Student: What are we starting with, and how does the binder sit?
The target is peroxisomal trans-2-enoyl-CoA reductase: MLTNCSPASVADAVPDTLVAYMIARRANHLRVQASAISWGARGARVNSISPGIIVTPLAKHELDSEIGDIYRAMVEASPTKRMAPPEEIAVAASFLLGADAGFITGSDLLIDGGVIAAMRAGKLQTPG
The starting design is a 63-residue minibinder: MKLRIKKENIVNEVELDEFGFGGDSVELHDLPVDKDYVDIEIQIWHGDEVFTFRYRVPLHPKH

Computed backbone of the complex, before any changes:
């Protein structure tokens, strides 16, 4: 498990964490697309939210641990340079559940401050 | 961390990692209701903490 705080261990862990997230997000998005078809026949819309790093007092405390180095590196590489407070996730969910999102169904809304975009642009450092 | 979303009597929940990053995404089911608005409650649970947000969202009138 990637629990060491050596630079090589932290750098290797960042890609694995993001890869695991991308796999889970893709799998969920495929399920949402299927649900949008079946529920759509009943007049329902089905979407999903994929949050990034959410800041809470407990998460701030845990940022001083070895695993916290991984998450700080993601934030520093991102264009927003911050984590999201819980309210910002809640606002996005309220939008998707409201009438203004009436043409949105079968989608996954990534709310990660651009961390995935930064990885794809090569801004996350990986020595290996 | 857990994300719980309630719209009317429909509740959806998902487990997230300790920082909210990764894991499953939460599915949001929007069924039609005969109202001018809908009340939405969103909760984020982390350890012993819970953050609750409530929104009253207007619905489009239909002819």
């Amino acid at each position: 498990m990637l629990t060491n705080c050596s630079p090589a261990s932290v750098a290797d862990a960042v890609p694995d964490t993001l890869v695991a997230y991308m796999i889970a997000r893709r799998a969920n998005h495929l399920r949402v697309q299927a649900s949008a078809i079946s529920w759509g026949a009943r007049g329902a819309r089905v979407n999903s939210i994929s949050p990034g790093i959410i800041v809470t007092p407990l998460a701030k405390h845990e940022l001083d641990s070895e695993i916290g180095d991984i998450y700080r590196a993601m934030v520093e590489a991102s264009p927003t340079k911050r984590m999201a407070p819980p309210e910002e996730i809640a606002v996005a969910a309220s939008f998707l559940l409201g009438a203004d999102a009436g043409f949105i169904t079968g989608s996954d809304l990534l709310i990660d401050g651009g961390v995935i975009a930064a990885m794809r642009a090569g801004k996350l450092q990986t020595p290996g | 961390m857990k994300l719980r979303i309630k719209k009317e009597n429909i509740v959806n929940e998902v487990e997230l990692d300790e920082f909210g990053f990764g894991g499953d995404s939460v599915e949001l089911h929007d069924l039609p209701v005969d109202k001018d608005y809908v009340d939405i409650e969103i909760q984020i649970w982390h350890g012993d903490e819970v953050f609750t947000f409530r929104y009253r969202v207007p619905l489009h009138p239909k002819h």

Tutor: The binder's third strand and the following loop form backbone hydrogen bonds with target Ile49, Asn47 and Arg45. Binder Phe19 and Phe21 lie near target Tyr71, while the fourth and fifth strands cover the target helix from Pro86 to Leu97. All the complexes here are computer models, so every binding outcome is a prediction, not a measurement. Each candidate is compared with the reference, the best design so far.

Student: Take I5T/F51M. Binder Ile5 grazes target Ala93 and Leu97, and Phe51 rests on target Thr56, Pro57 and Pro86.

Tutor: It ranks far lower, and the model cannot place it confidently. Losing an aromatic ring against two prolines may be costly, though the polar threonine could also contribute.

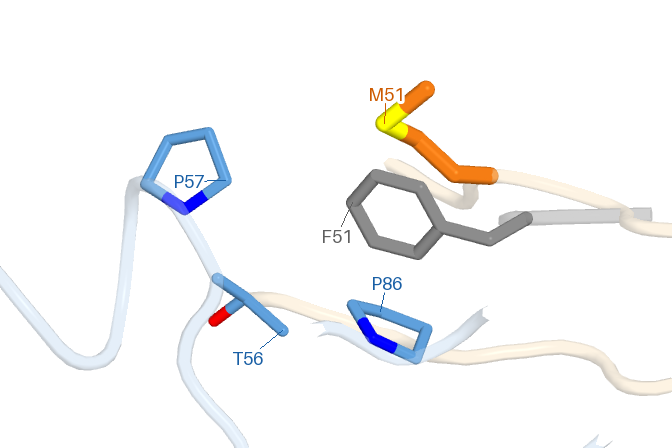
F51M overlaid on the reference pose near target Thr56, Pro57 and Pro86, with the old side chain gray, the new one orange and target residues blue. The close-ups each come from a single predicted structure, whose polar contacts are dashed; some don't hold up in repeat predictions, and the text doesn't count them.

Student: What about M1F/G22I? Binder Met1 touches target Ile54, and Gly22 just brushes target Tyr21 and Pro51.

Tutor: Predicted binding is reduced. Phe1 reaches target Ile54 and Thr56, and Ile22 meets target Thr17, so the contacts don't explain the drop. Perhaps the loop needs more flexibility than isoleucine allows.

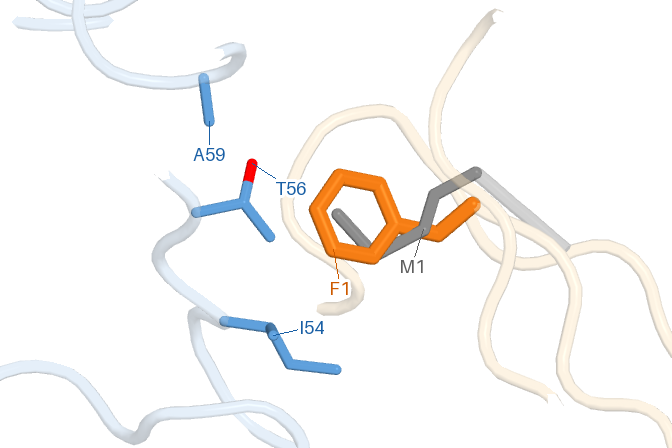
M1F beside target Ile54, Thr56 and Ala59.

Student: And E49V/Y55W? Binder Glu49 leans on target Pro57, and Tyr55 covers target Ala90, Val91 and Ser94.

Tutor: The pair is predicted to be very harmful, with no reliable pose. Tryptophan may fit that helix face poorly, but its effect can't be separated from valine's.

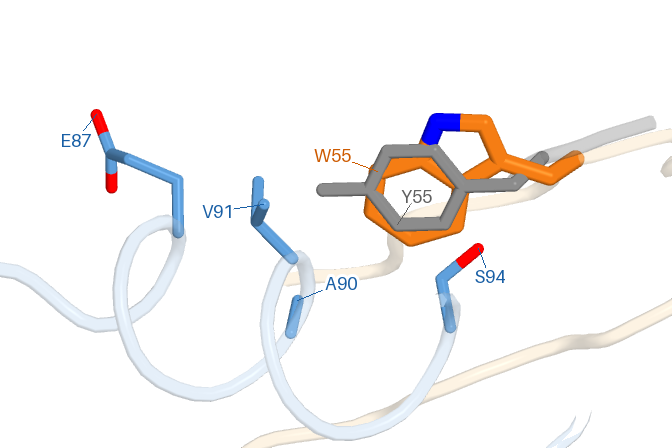
Y55W with target Glu87, Ala90, Val91 and Ser94.

Student: In F21L/S25I, the binder's Phe21 contacts target Leu18, Tyr21, Gly52, Ile53 and Tyr71. Its Ser25 touches target Asn28 and hydrogen-bonds to Ser50.

Tutor: This ranks higher and becomes the reference. Leu21 keeps target Tyr21, Gly52 and Tyr71 and adds Met74, while Ile25 lies against target Ser48. Binder Val26 loses its backbone bond to target Ile49. A nonaromatic side chain may fit the hydrophobic patch around Tyr71 better, though either mutation could be responsible.

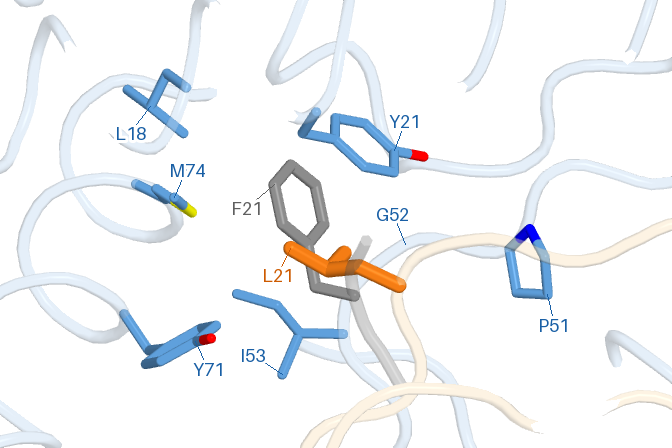
F21L among target Leu18, Tyr21, Gly52, Ile53, Tyr71 and Met74.

Student: How does F51W/V57K fare? Binder Phe51 now sits on target Thr56 and Pro86, and Val57 on target Gly98.

Tutor: It ranks much worse. The binder shifts, Trp51 finds no lasting contact, and Lys57 only skims target Leu97. Binder Phe19 also loses its backbone bond to target Ile54. The larger ring may not fit where phenylalanine does, although lysine could share the blame.

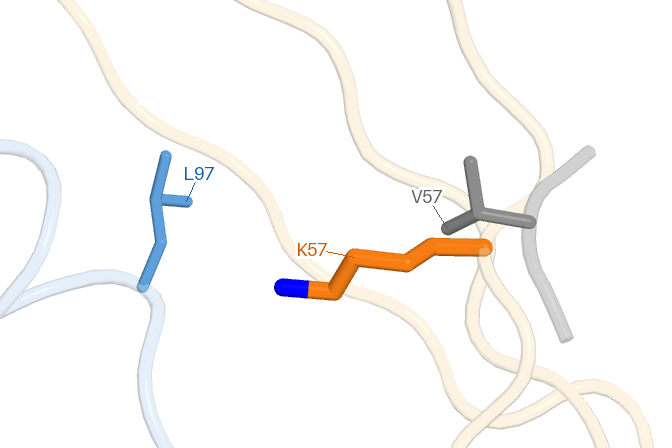
V57K near target Leu97, with the old binder overlaid on the new pose.

Student: Consider H46F/E49D. Binder His46 hydrogen-bonds to target Thr56 and touches Leu58 and Ala59, while Glu49 rests on target Pro57.

Tutor: Predicted binding is sharply reduced, and the pose is uncertain. Phenylalanine cannot make histidine's hydrogen bond, and aspartate has a shorter reach than glutamate. Either might matter.

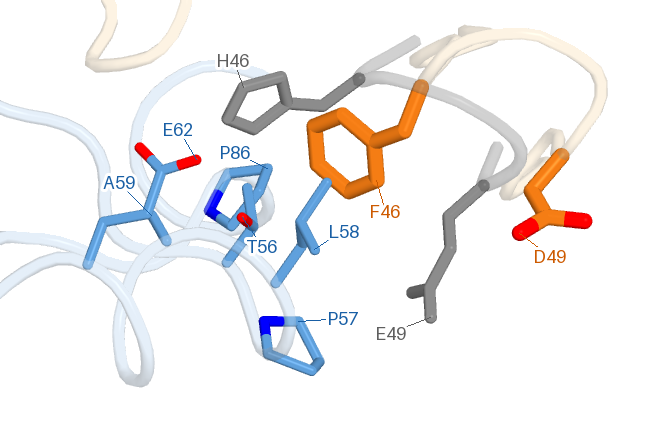
H46F/E49D near target Thr56, Pro57, Leu58 and Ala59.

Student: What happens with E18V/V26Q? Binder Glu18 is near another negative charge, target Glu62, and Val26 has slight contact with target Asn47.

Tutor: The candidate ranks far lower, without a dependable pose. Removing a likely repulsion is evidently not enough here. The old contacts offer little explanation, though the mutations might disturb the binder's loop or third strand.

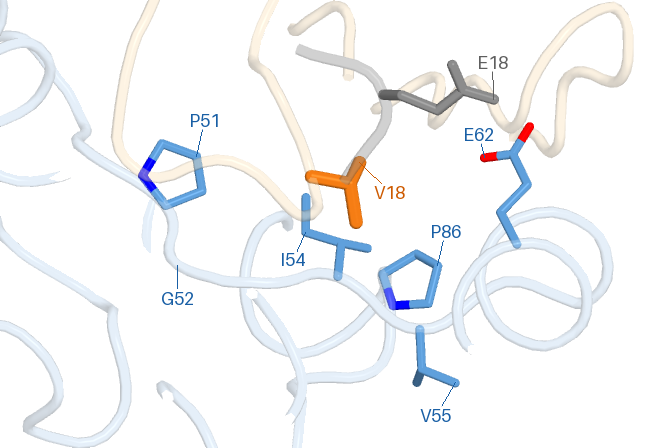
E18V overlaid on the reference pose near target Ile54, Val55 and Glu62.

Student: Then there is I40S/H46M. Binder Ile40 presses on target Leu97, and His46 has its bond to target Thr56, beside Leu58 and Ala59.

Tutor: Together they are predicted to be strongly harmful. Ser40 makes no consistent contact. Met46 touches target Ile54, Thr56 and Pro86 without the hydrogen bond, and binder Asp17 loses its bond to target Tyr71. The added packing probably cannot replace what is given up.

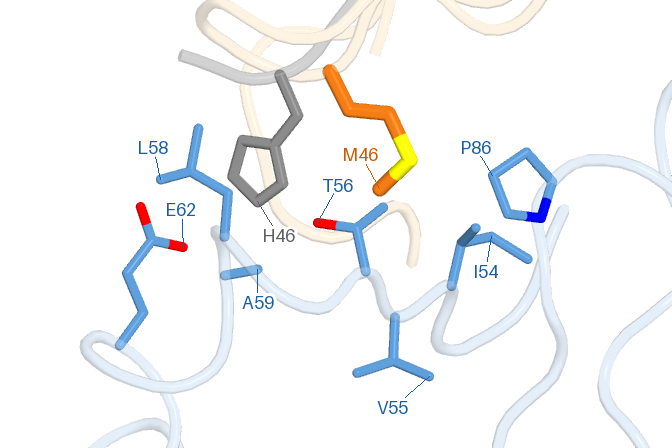
H46M with target Ile54, Thr56, Leu58, Ala59 and Pro86.

Student: What of E18Y/I44T? Binder Glu18 neighbors target Glu62, and Ile44 lies on target Pro86.

Tutor: It ranks far worse, and no convincing pose emerges. Threonine offers the proline less hydrophobic surface, which may hurt, as may a bulky tyrosine in the loop.

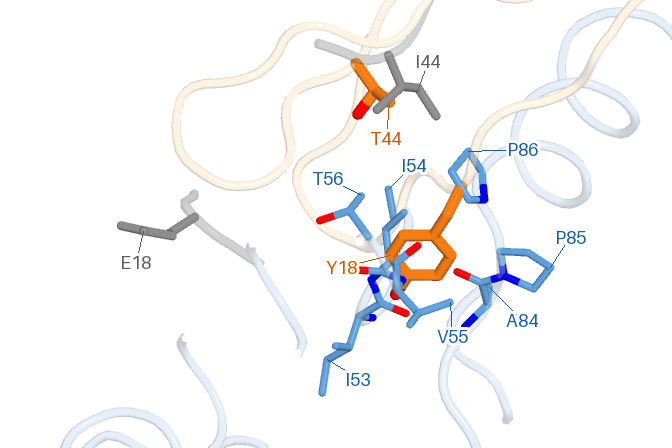
E18Y/I44T overlaid on the reference pose near target Ile54, Thr56 and Pro86.

Student: With E18D/L21Y, the binder changes Glu18, near target Glu62, and Leu21, which contacts target Tyr21, Gly52, Tyr71 and Met74.

Tutor: Predicted binding is greatly reduced. Asp18 stays near the like charge. Binder Tyr21 touches target Leu18, Tyr21, Gly52 and Ile53 but misses Tyr71 and Met74. Binder Asp17 loses its bond to target Tyr71, and Asp24 its salt bridge to target Arg31. The ring may displace this loop, though aspartate's role is unresolved.

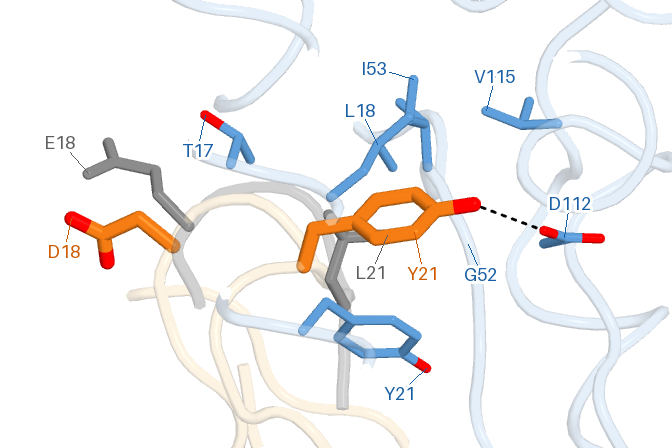
E18D/L21Y with target Leu18, Tyr21, Gly52 and Ile53.

Student: How about K7H/T52V/V57Q? Binder Lys7 hydrogen-bonds to the backbone of target Leu97, Thr52 has no regular target contact, and Val57 touches target Gly98.

Tutor: The combination is predicted to be helpful, and it is carried forward. His7 rests against target Leu97, while Val52 still makes no steady contact. Gln57 keeps target Gly98 and both touches and hydrogen-bonds to Ser94. That bond is a plausible benefit, and valine suits a strand, but no mutation is isolated.

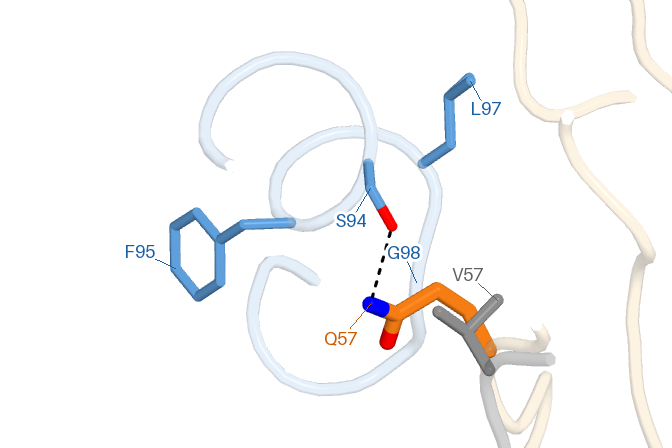
V57Q beside target Ser94, Phe95, Leu97 and Gly98.

Student: Take F19V/V38K/Y55L. Binder Phe19 contacts target Ala59, Glu62, Leu63 and Tyr71 and bonds to Ile54 through the backbone. Val38 grazes target Leu97, and Tyr55 covers target Ala90, Val91 and Ser94.

Tutor: It ranks lower. The binder moves, leaving Val19 just brushing target Thr56 and Leu55 without a stable contact. Lys38 bonds to the backbone of target Leu97 but approaches the positive Arg45. Losing two broad aromatic contacts probably matters, and repulsion may add to it.

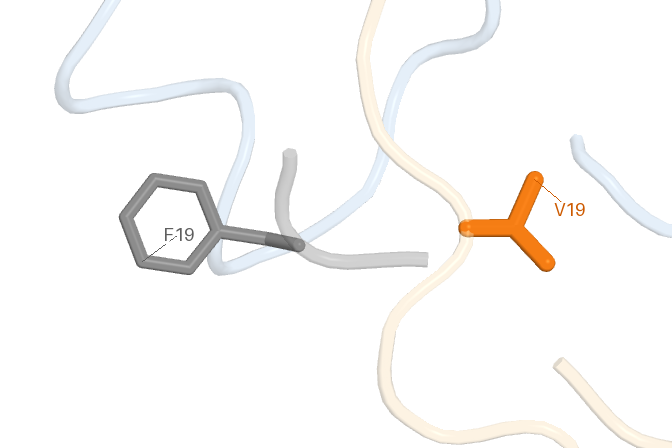
F19V, with the old binder overlaid on the new pose and no target residue near enough to draw.

Student: And L3E/L31F/I40V? Binder Leu3 touches target Ile49, Leu31 touches target Trp39, and Ile40 meets target Ser94 and Leu97.

Tutor: Predicted binding is much reduced. The pose changes, with Glu3 near the negative target Glu87. Phe31 keeps target Trp39 and adds Ala44, while Val40 retains only target Leu97. Trading a hydrophobic contact for a repulsion is one plausible cause.

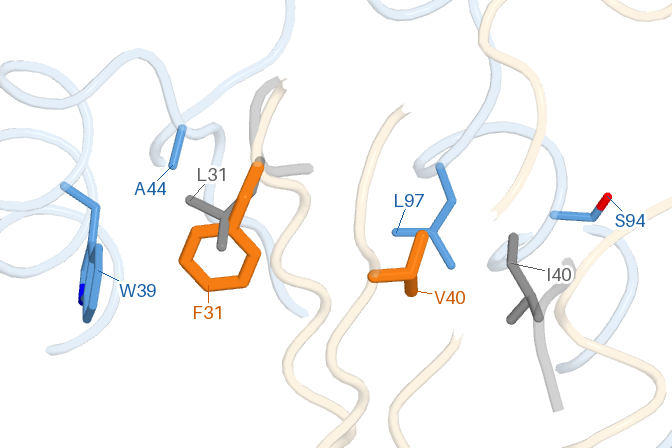
L31F/I40V with target Trp39, Ala44, Ser94 and Leu97.

Student: What does G22S/I25S do? Binder Gly22 skims target Tyr21, and Ile25 now rests on target Asn28.

Tutor: Predicted binding is essentially unchanged, so the reference stays. Ser22 also only skims target Tyr21. Ser25 hydrogen-bonds to target Asn28, Ser50 and Asp108, and binder Val26 regains its bond to target Ile49. Those bonds may merely replace bonds to water. Since restoring serine seems to cost little, F21L may account for the earlier gain, though G22S clouds the comparison.

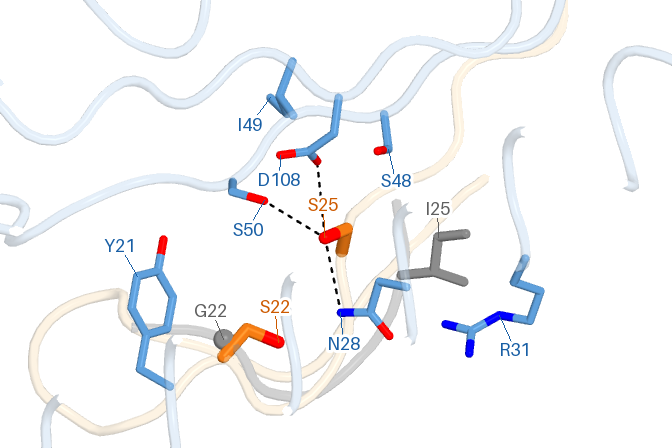
G22S/I25S with target Tyr21, Asn28, Ser50 and Asp108.

Student: In G22L/L31W, binder Gly22 again starts with slight contact to target Tyr21, and Leu31 lies against target Trp39.

Tutor: This ranks far worse. Leu22 now presses on target Tyr21 and Trp31 keeps target Trp39, while binder Leu3 loses target Ile49. These small changes hardly explain so large a drop. A preference for small residues at binder position 22 would fit the isoleucine, serine and leucine results, but tryptophan could also be at fault.

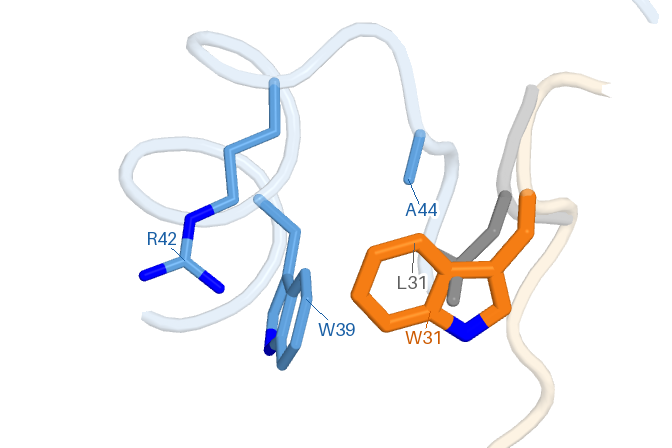
L31W near target Trp39, Arg42 and Ala44.

Student: What about L21M/D24L? Binder Leu21 contacts target Tyr21, Gly52, Ile53, Tyr71 and Met74, and Asp24 forms a salt bridge with target Arg31.

Tutor: Predicted binding is improved, making this the reference. Met21 keeps the same five neighbors. Leu24 gives up the salt bridge and makes a backbone bond with target Ile49. Binder Val26 now pairs with target Asn47, and Leu28 with target Arg45, which loses its salt bridge to binder Asp30. The strand pairing has thus slid two residues from the starting arrangement. That may outweigh both lost salt bridges, although methionine's flexibility could also help.

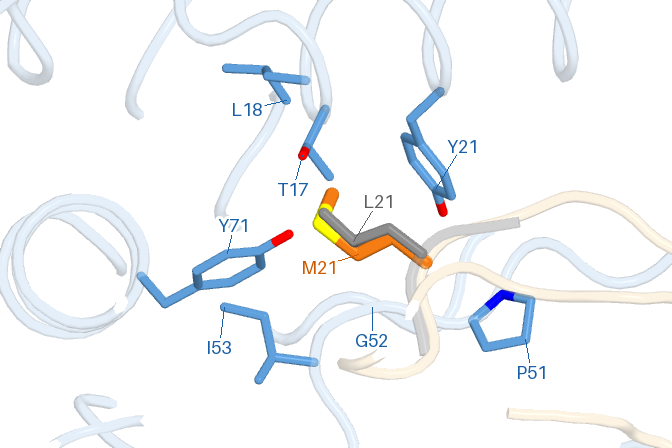
L21M among target Tyr21, Pro51, Gly52, Ile53 and Tyr71.

Student: Which design is best overall?

Tutor: That last candidate, which carries K7H/F21M/D24L/S25I/T52V/V57Q relative to the start. It ranks far higher than the starting design, and its predicted interface is confident.
Its sequence is: MKLRIKHENIVNEVELDEFGMGGLIVELHDLPVDKDYVDIEIQIWHGDEVFVFRYRQPLHPKH

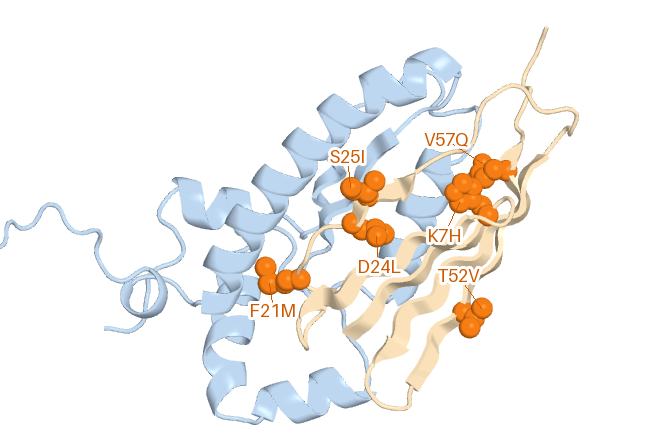
The whole final complex, with the target pale blue, the binder pale orange and side chains that differ from the start as orange spheres.

Student: So what does this target want from a binder?

Tutor: The predictions favor backbone pairing from binder positions 24, 26 and 28 to target Ile49, Asn47 and Arg45, with hydrophobic packing on either side. Near target Tyr71, they favor phenylalanine at binder position 19 and a nonaromatic hydrophobic residue, methionine or leucine, at 21. Over target Pro86 to Leu97, they favor binder Ile40, Ile44, Phe51 and Tyr55, with Ile42 and Phe53 also contributing contacts. The favored polar links are binder His46 to target Thr56, Gln57 to target Ser94, and Asp17 to target Tyr71.

The predictions argue against bulk at binder positions 22 and 31, tryptophan at 51 or 55, shrinking the hydrophobic anchors, and new like charges near target Glu87 or Arg45. Binder Glu18 and Glu49 also seem best kept. Because mutations always come in groups here, each single-position preference remains an inference.